Biochemist: What are we starting with?

The target, bacterial UPF0301 protein E2O60_01860: MTEDKANLVDKCLIATPAIKDPLFASSLVYICEHSKDGTMGLVVNHQTSQTLEDIFIQLDIECLDEAIKQQPVFIGGPVQLEQGFVLHTTTENWQKSAEISPGIHLTSSMDILQAIADNKGPEDYLVILGFSGWAAGQLESELQQNSWLTSASGAELLFHKQPGDKWQMAFDTLGFDISMLSPVSGNA

The starting nanobody: QVQLQESGGGLVQAGGSLRLSCAASGITLSSVDAAWYRQTPGKQRERIAIIRKDGSINYVDSVKGRFTISRDDAKNTMYLQMNSLIPEDTAVYYCNLIRNFKVFDENFWGRGTQVTVSS

Here is the predicted structure of the unmutated complex.
């Protein structure tokens, strides 16, 4: 890779029909880190069968709010499925947290989960298990092979209440007529 | 895919020496932190030596002066030279590589190699 001025942090990857891997088919991936050594991202539109209640039980966290306990848990990718993340909007200082872009934060420490359980967490959040990783040069190769389209992100897209709509919302920002590509959402 | 393979373990008498090797593929050692851990039955895995990508090295007190961590970037291999071995050094030794991200570390582990020090 030549000196690459493209910084993909805070961009989304939109899976095209060229993606055959079931985990990434029809996925929307939010890029959290991107450097010469590789890329880390989180699928933000694929739910697991787990809810926050399952996570709280595993972590011995008490939560009395039924609405919070029913919140979905997402799969961010196949790597380190035991590693949890919270993608969110709060400005509070969490122990292991980074700002990805203005108003969008990623936290891996358990203090935010305790706060969520106590109904003192961020207004908008996704609880995510595992992540998506690309080795150096791998993502660039996949982009050249048209496996992904890139789009802007934003809190409205990332935290949209209907995860099944996120792929189409991101795709719509590109200005293409979806009939000019294979219908991805209809094929999932 | 990242793969780590330890070698060089075995049975040795107290006072003896061993050199452990960890060959890496799918990841470049000079771009990550690298460490040796050991684990005895019934205890948690403990880091005993680390060489960081910037070259800085740290040891736990129990091995300091006896063990030396090093790496050969041309061979993409990390080493642990273990001198003046004592029975308390008996453990499974694990190679660990650490890729740092802002909010978490990605860890890669070898399968481990047994070191047994007889009195």
């Amino acid at each position: 890779m030549t000196e690459d001025k493209a910084n993909l942090v805070d961009k989304c990857l939109i899976a095209t029909p060229a993606i055959k891997d079931p985990l990434f088919a029809s996925s929307l991936v939010y890029i959290c880190e991107h450097s010469k050594d590789g890329t880390m991202g989180l699928v933000v539109n694929h739910q697991t069968s787990q809810t926050l209640e399952d996570i709280f039980i595993q972590l011995d966290i008490e939560c009395l709010d039924e609405a919070i306990k029913q919140q979905p848990v997402f799969i961010g990718g196949p790597v380190q499925l035991e590693q949890g993340f919270v993608l969110h909007t709060t400005t509070e200082n969490w122990q292991k947290s980074a700002e990805i872009s203005p108003g969008i934060h990623l936290t891996s420490s358990m203090d935010i989960l305790q706060a969520i359980a106590d109904n003192k967490g961020p207004e908008d959040y996704l609880v995510i298990l595992g992540f998506s990783g690309w080795a150096a040069g791998q993502l660039e190769s996949e982009l050249q092979q048209n496996s992904w389209l890139t789009s802007a992100s934003g809190a409205e897209l990332l935290f949209h209440k209907q995860p099944g709509d996120k792929w189409q919302m991101a795709f719509d920002t590109l200005g293409f007529d979806i009939s000019m590509l294979s219908p991805v959402s209809g094929n999932a | 895919q990242v793969q780590l393979q330890e070698s060089g373990g075995g049975l040795v008498q107290a006072g003896g020496s061993l050199r452990l090797s960890c060959a890496a593929s799918g990841i470049t050692l000079s771009s990550v932190d690298a460490a040796w851990y050991r684990q005895t039955p019934g205890k948690q895995r403990e880091r005993i030596a680390i060489i960081r990508k910037d070259g800085s090295i740290n040891y736990v007190d129990s091995v300091k002066g006896r063990f030396t961590i090093s790496r050969d970037d041309a061979k993409n291999t990390m080493y642990l030279q273990m001198n003046s071995l004592i029975p308390e050094d008996t453990a499974v030794y694990y190679c660990n590589l650490i890729r740092n991200f802002k909010v978490f570390d990605e860890n890669f582990w070898g399968r481990g190699t047994q070191v047994t020090v007889s009195s």

Structural biologist: The nanobody, numbered sequentially along its chain, sits on the target through CDR3. Its F101 lies against target E33 and M40, and K102 makes a backbone hydrogen bond to E33. Binder V103 nestles among target F85, K96, S97, A98, L106 and S108. Binder F104 covers target M40, Q83, F85 and F131, while binder E106 touches F131 and N107 hydrogen-bonds to target Q80. All structures and effects on binding here are computed predictions, not laboratory measurements.

Biochemist: What happens with R99→Q and V103→L in CDR3?

Structural biologist: That mutant ranks far worse, and no reliable pose emerges. Binder R99 has no lasting contact to lose, whereas V103 is closely surrounded and makes a backbone hydrogen bond to target S108. Leucine may fit poorly in this arrangement, but the two substitutions cannot be separated.

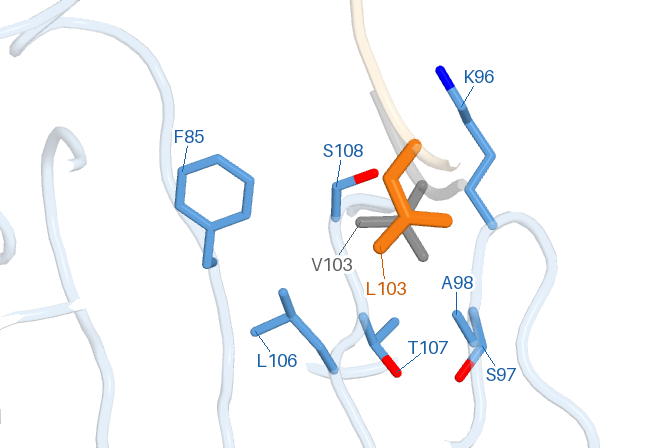
Binder V103→L among target F85, A98 and L106, with the old side chain gray, the new one orange and target residues blue. Each close-up shows one of several predicted models, with close polar atoms joined by dashes; the text counts only contacts that most of the models share.

Biochemist: And V103→D, F104→L and D105→Q together?

Structural biologist: Far worse than the parent, again without a dependable placement. Binder D105 only grazes target Q80, but V103 and F104 both lie against hydrophobic residues, including target F85. Putting a charge there while removing an aromatic ring is plausibly costly.

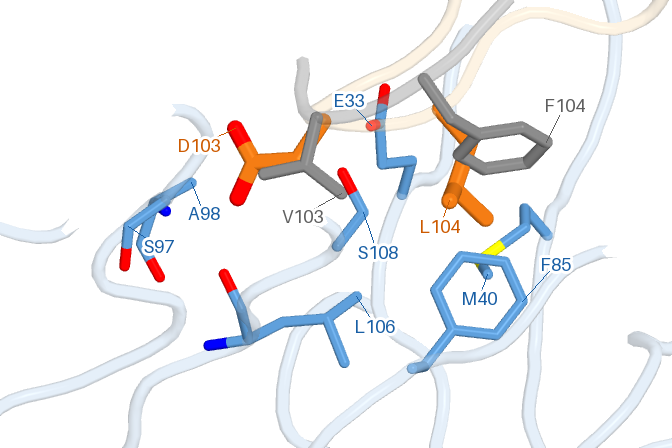
Binder V103→D and F104→L near target M40, F85 and L106.

Biochemist: How about R99→Q, F104→G and E106→R?

Structural biologist: This one ranks better and becomes the parent. The nanobody shifts on the target. Its Q99 now hydrogen-bonds to the backbone of target D37 and W134. Binder R106 trades glutamate's contact with F131 for packing against target V79 and G133, plus a hydrogen bond to the G133 backbone. Glycine at 104 gives up the ring's packing, and binder V103 leaves target K96 and S97 to lie against M40, F85 and F131.

The other loops join in: binder I27 meets target A135, S31 meets D37, and K53 forms a salt bridge with D37. Losing the ring may permit the shift, though no single substitution can take the credit.

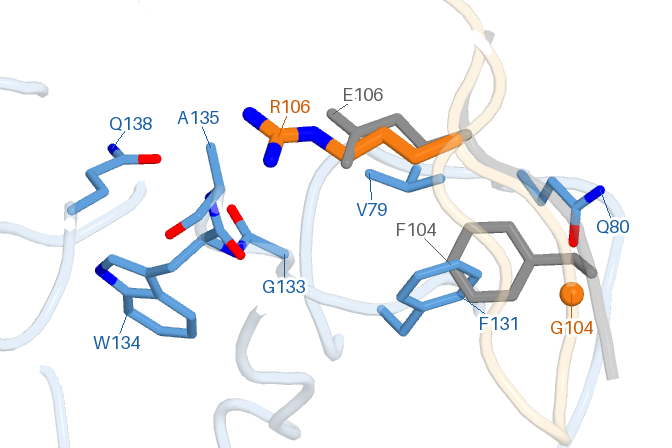
Binder F104→G and E106→R with target V79, Q80, F131 and G133.

Biochemist: From that parent, what do Q99→M, K102→R and V103→I do?

Structural biologist: The ranking is far worse, and the mutant has no convincing position. Arginine for lysine and isoleucine for valine look conservative, although both add bulk at the interface. Methionine lacks the amide that lets binder Q99 bond to the target backbone, making it a suspect, but an unproven one.

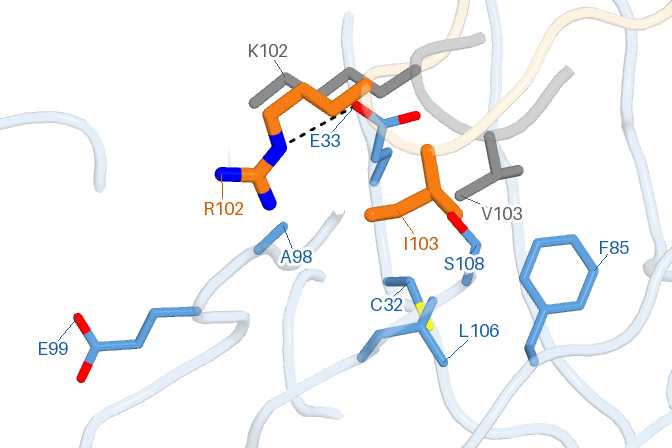
Binder V103→I and K102→R near target E33, F85 and L106.

Biochemist: What about R106→H alone?

Structural biologist: It ranks far worse. Histidine keeps the contact with target V79 and picks up F131, while binder V103 gains target L106. However, both the packing and the hydrogen bond at target G133 disappear. I infer that arginine's long reach, ending in hydrogen-bond donors, suits that stretch of backbone.

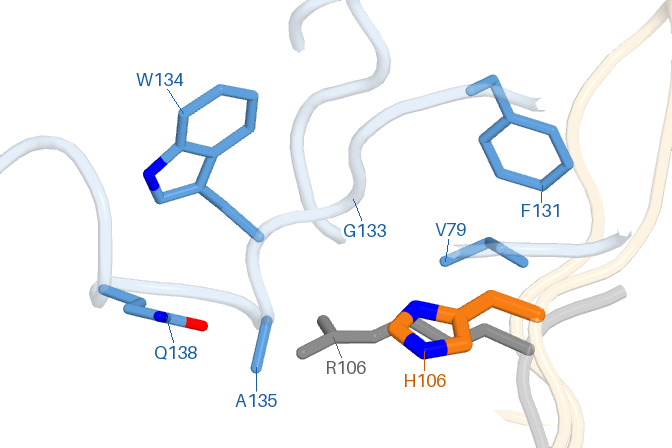
Binder R106→H beside target V79, F131 and G133.

Biochemist: And Q99→R, restoring the starting residue?

Structural biologist: That also ranks far worse, with no trustworthy pose. This substitution stands alone, so glutamine matters in the shifted arrangement. Its compact amide can both donate and accept hydrogen bonds, and probably fits between the backbone of target D37 and W134 in a way the longer, charged arginine cannot.

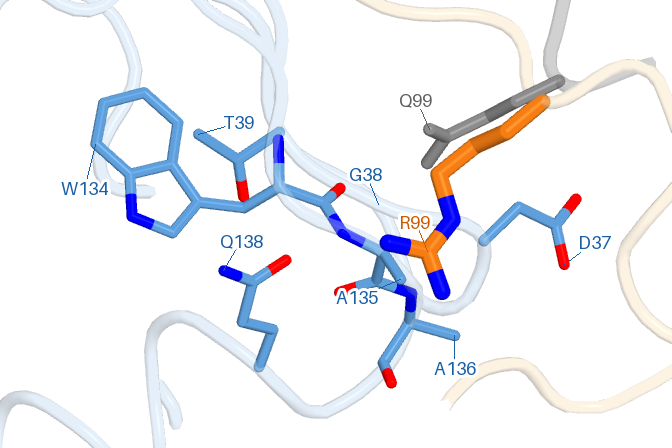
Binder Q99→R near target D37, G38 and W134.

Biochemist: In CDR1, how does S31→G fare?

Structural biologist: Worse than the parent. Binder S31 rests against target D37, and glycine scarcely reaches it. Losing that small contact, perhaps along with extra flexibility in the loop, could explain the drop.

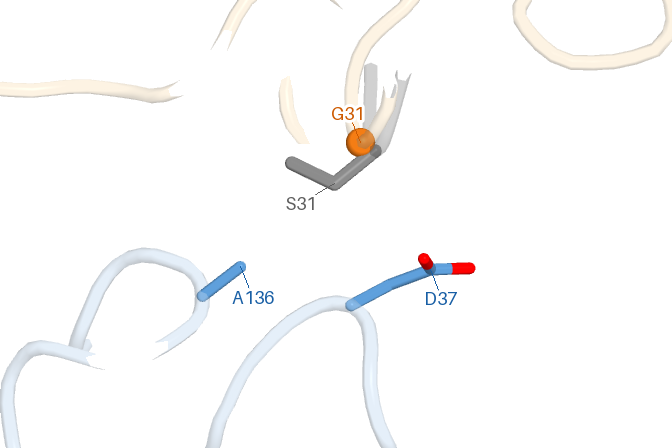
Binder S31→G beside target D37 and A136.

Biochemist: What about G26→D with S31→I?

Structural biologist: The pair ranks worse. Binder position 26 only brushes target A135 with either residue. Isoleucine still lies against target D37, but binder K53 loses its salt bridge to that aspartate. A bulky hydrophobic neighbour may disturb the charge pair, although D26 could contribute too.

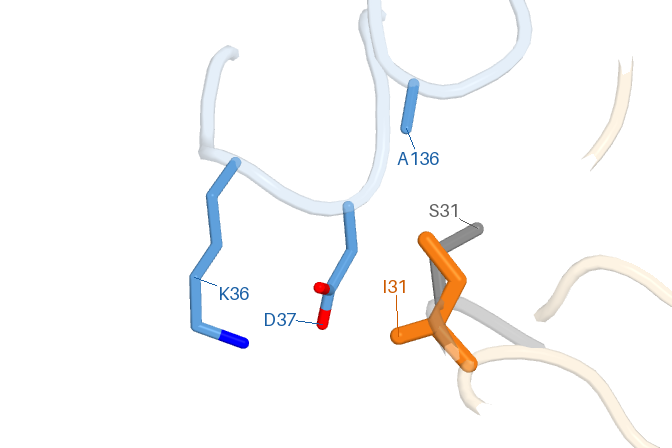
Binder S31→I with target K36, D37 and A136.

Biochemist: Back in CDR3, what comes of V103→L and D105→R?

Structural biologist: They rank better, and both carry forward. Binder L103 leaves valine's partners, target M40, F85 and F131, for K96, S97, A98 and L106. Where binder D105 skims the surface, R105 makes a backbone hydrogen bond to target Q80. Binder K53 also settles against target D37, and R106 adds F131.

Removing a negative charge may help against this acidic protein, but the contributions are not isolated. Notice that Q99 and L103 fare badly together in the starting design, so their value apparently depends on the surrounding loop.

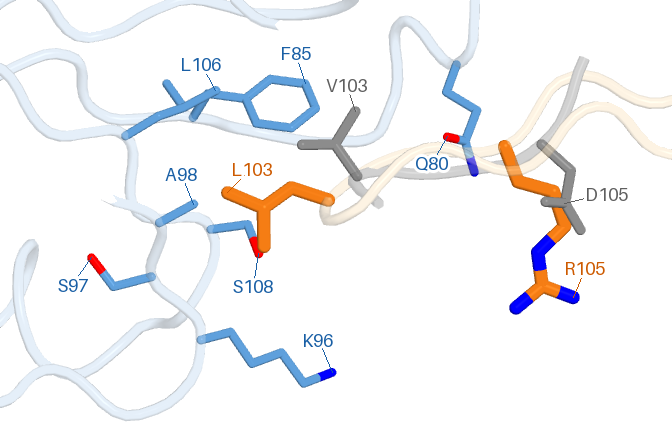
Binder V103→L and D105→R with target Q80, K96, A98 and L106.

Biochemist: How does K102→Y compare with this parent?

Structural biologist: It ranks far worse and cannot be placed with confidence. Binder K102 bonds to target E33 through backbone, which tyrosine could do in principle, so that contact does not explain the result. Lysine's charge or slender shape may matter beside the glutamate.

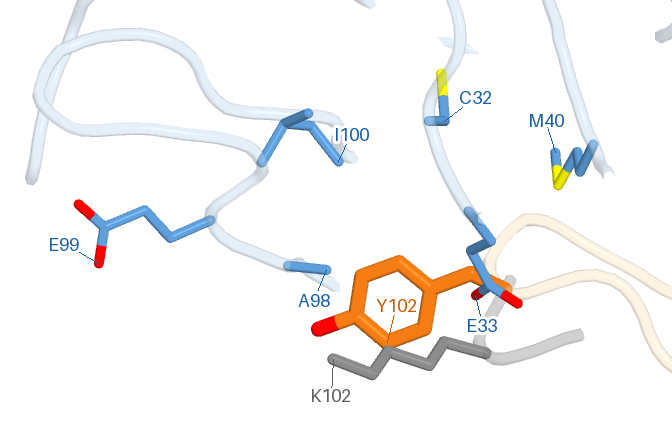
Binder K102→Y near target E33, A98 and E99.

Biochemist: And L103→V, R105→D and R106→E?

Structural biologist: Far worse, with no credible pose. These are starting residues returning to a loop that now carries Q99 and G104. The substitutions shorten the side chain against target A98 and L106 and reverse the charges near target Q80 and G133. Glutamate also cannot donate arginine's hydrogen bond to G133. Any of these could contribute.

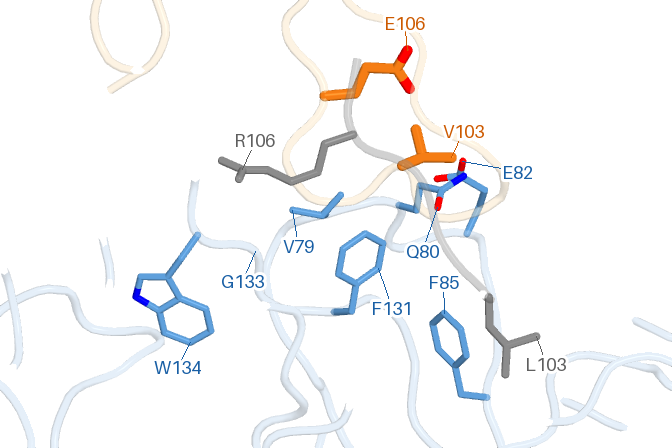
Binder L103→V and R106→E near target V79, F85 and G133.

Biochemist: What does T28→P do in CDR1?

Structural biologist: The mutant ranks better, so proline stays in the parent. Binder T28 makes no persistent contact, whereas P28 sits against target A136. Its nonpolar ring suits alanine's methyl group, and its restricted backbone may steady the loop.

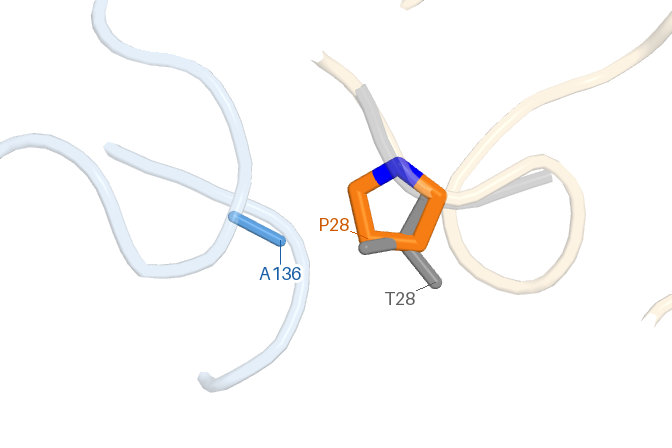
Binder T28→P beside target A136.

Biochemist: What about I27→W, S30→R and F101→R?

Structural biologist: That combination ranks far worse and yields no well-defined complex. Binder S30 hardly contacts target D37, but I27 rests on A135, where tryptophan may be too large. Binder F101 lies among target E33, T39, M40 and F131. Replacing that ring with a charged group is my main suspect, though it is not tested alone.

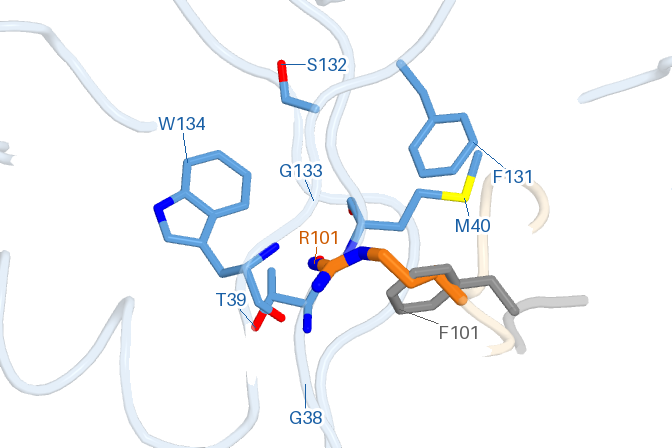
Binder F101→R among target T39, M40 and F131.

Biochemist: And L103→V with R106→W?

Structural biologist: This ranks worse. Valine keeps target L106 and gains F85, but lets go of K96, S97 and A98. Tryptophan covers target V79, G133 and W134, without arginine's F131 contact or hydrogen bond to G133. Binder K102 gains packing against target E33, while Q99 loses its bond to W134. As with histidine, ring packing seems not to replace the hydrogen bonding, although valine may share the blame.

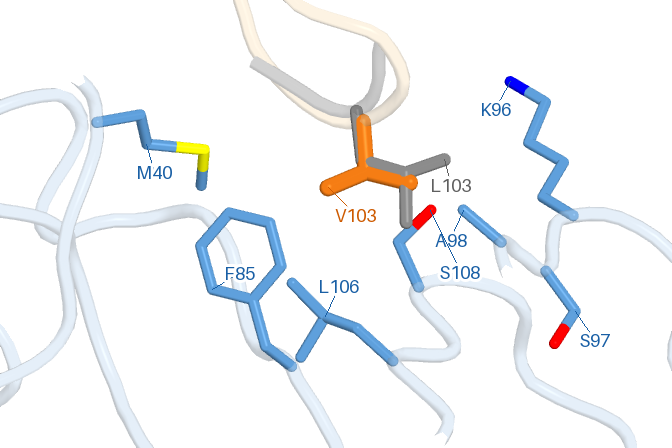
Binder L103→V with target F85, K96, A98 and L106.

Biochemist: How does S30→Y do?

Structural biologist: It ranks about the same, and the parent is kept. Serine only grazes target D37, and tyrosine merely skims K36, D37 and A136. Binder K53 loses its packing against D37 but keeps the salt bridge. Position 30 appears too peripheral for the ring to matter.

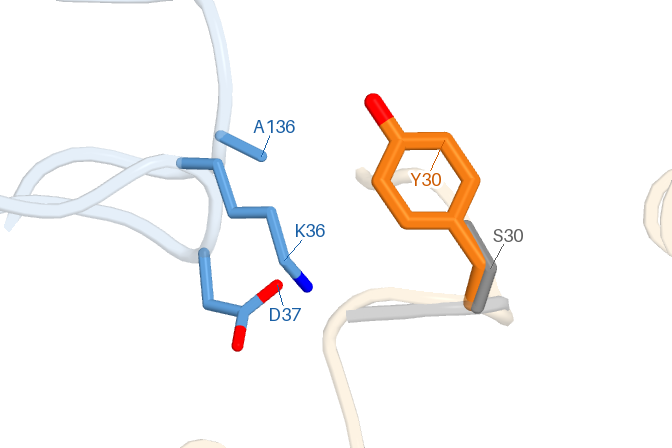
Binder S30→Y near target K36, D37 and A136.

Biochemist: Which design is best overall?

Structural biologist: The one combining T28→P, R99→Q, V103→L, F104→G, D105→R and E106→R. It ranks far better than the start, and its interface is predicted with confidence.

Its sequence is: QVQLQESGGGLVQAGGSLRLSCAASGIPLSSVDAAWYRQTPGKQRERIAIIRKDGSINYVDSVKGRFTISRDDAKNTMYLQMNSLIPEDTAVYYCNLIQNFKLGRRNFWGRGTQVTVSS

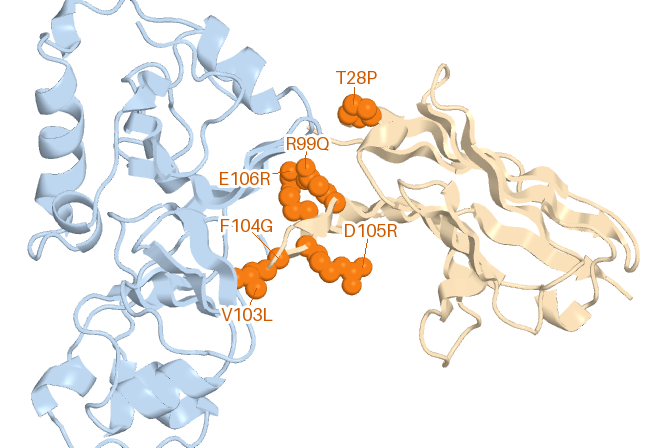
The final complex, with the target pale blue, the binder pale orange and side chains that differ from the start as orange spheres.

Biochemist: So what does this target want from a binder?

Structural biologist: The predictions favor a CDR3 that combines hydrophobic packing with hydrogen bonds to the target backbone. Single substitutions give the clearest support to binder Q99, reaching target D37 and W134, to K102 beside target E33, and to R106, reaching target G133. The favored loop also has aromatic F101 against target M40 and F131, L103 against target A98 and L106, a small residue at 104, and R105 by target Q80, although those are only tested in combinations.

Outside CDR3, the predictions favor nonpolar I27 and P28 against target A135 and A136, with small, polar S31 and positively charged K53 around target D37. In this pose they argue against arginine at binder position 99, rings at 102 or 106, and glycine or bulk at 31. More tentatively, they disfavor acidic residues at 105 and 106 and charges in the hydrophobic contacts at 101 and 103.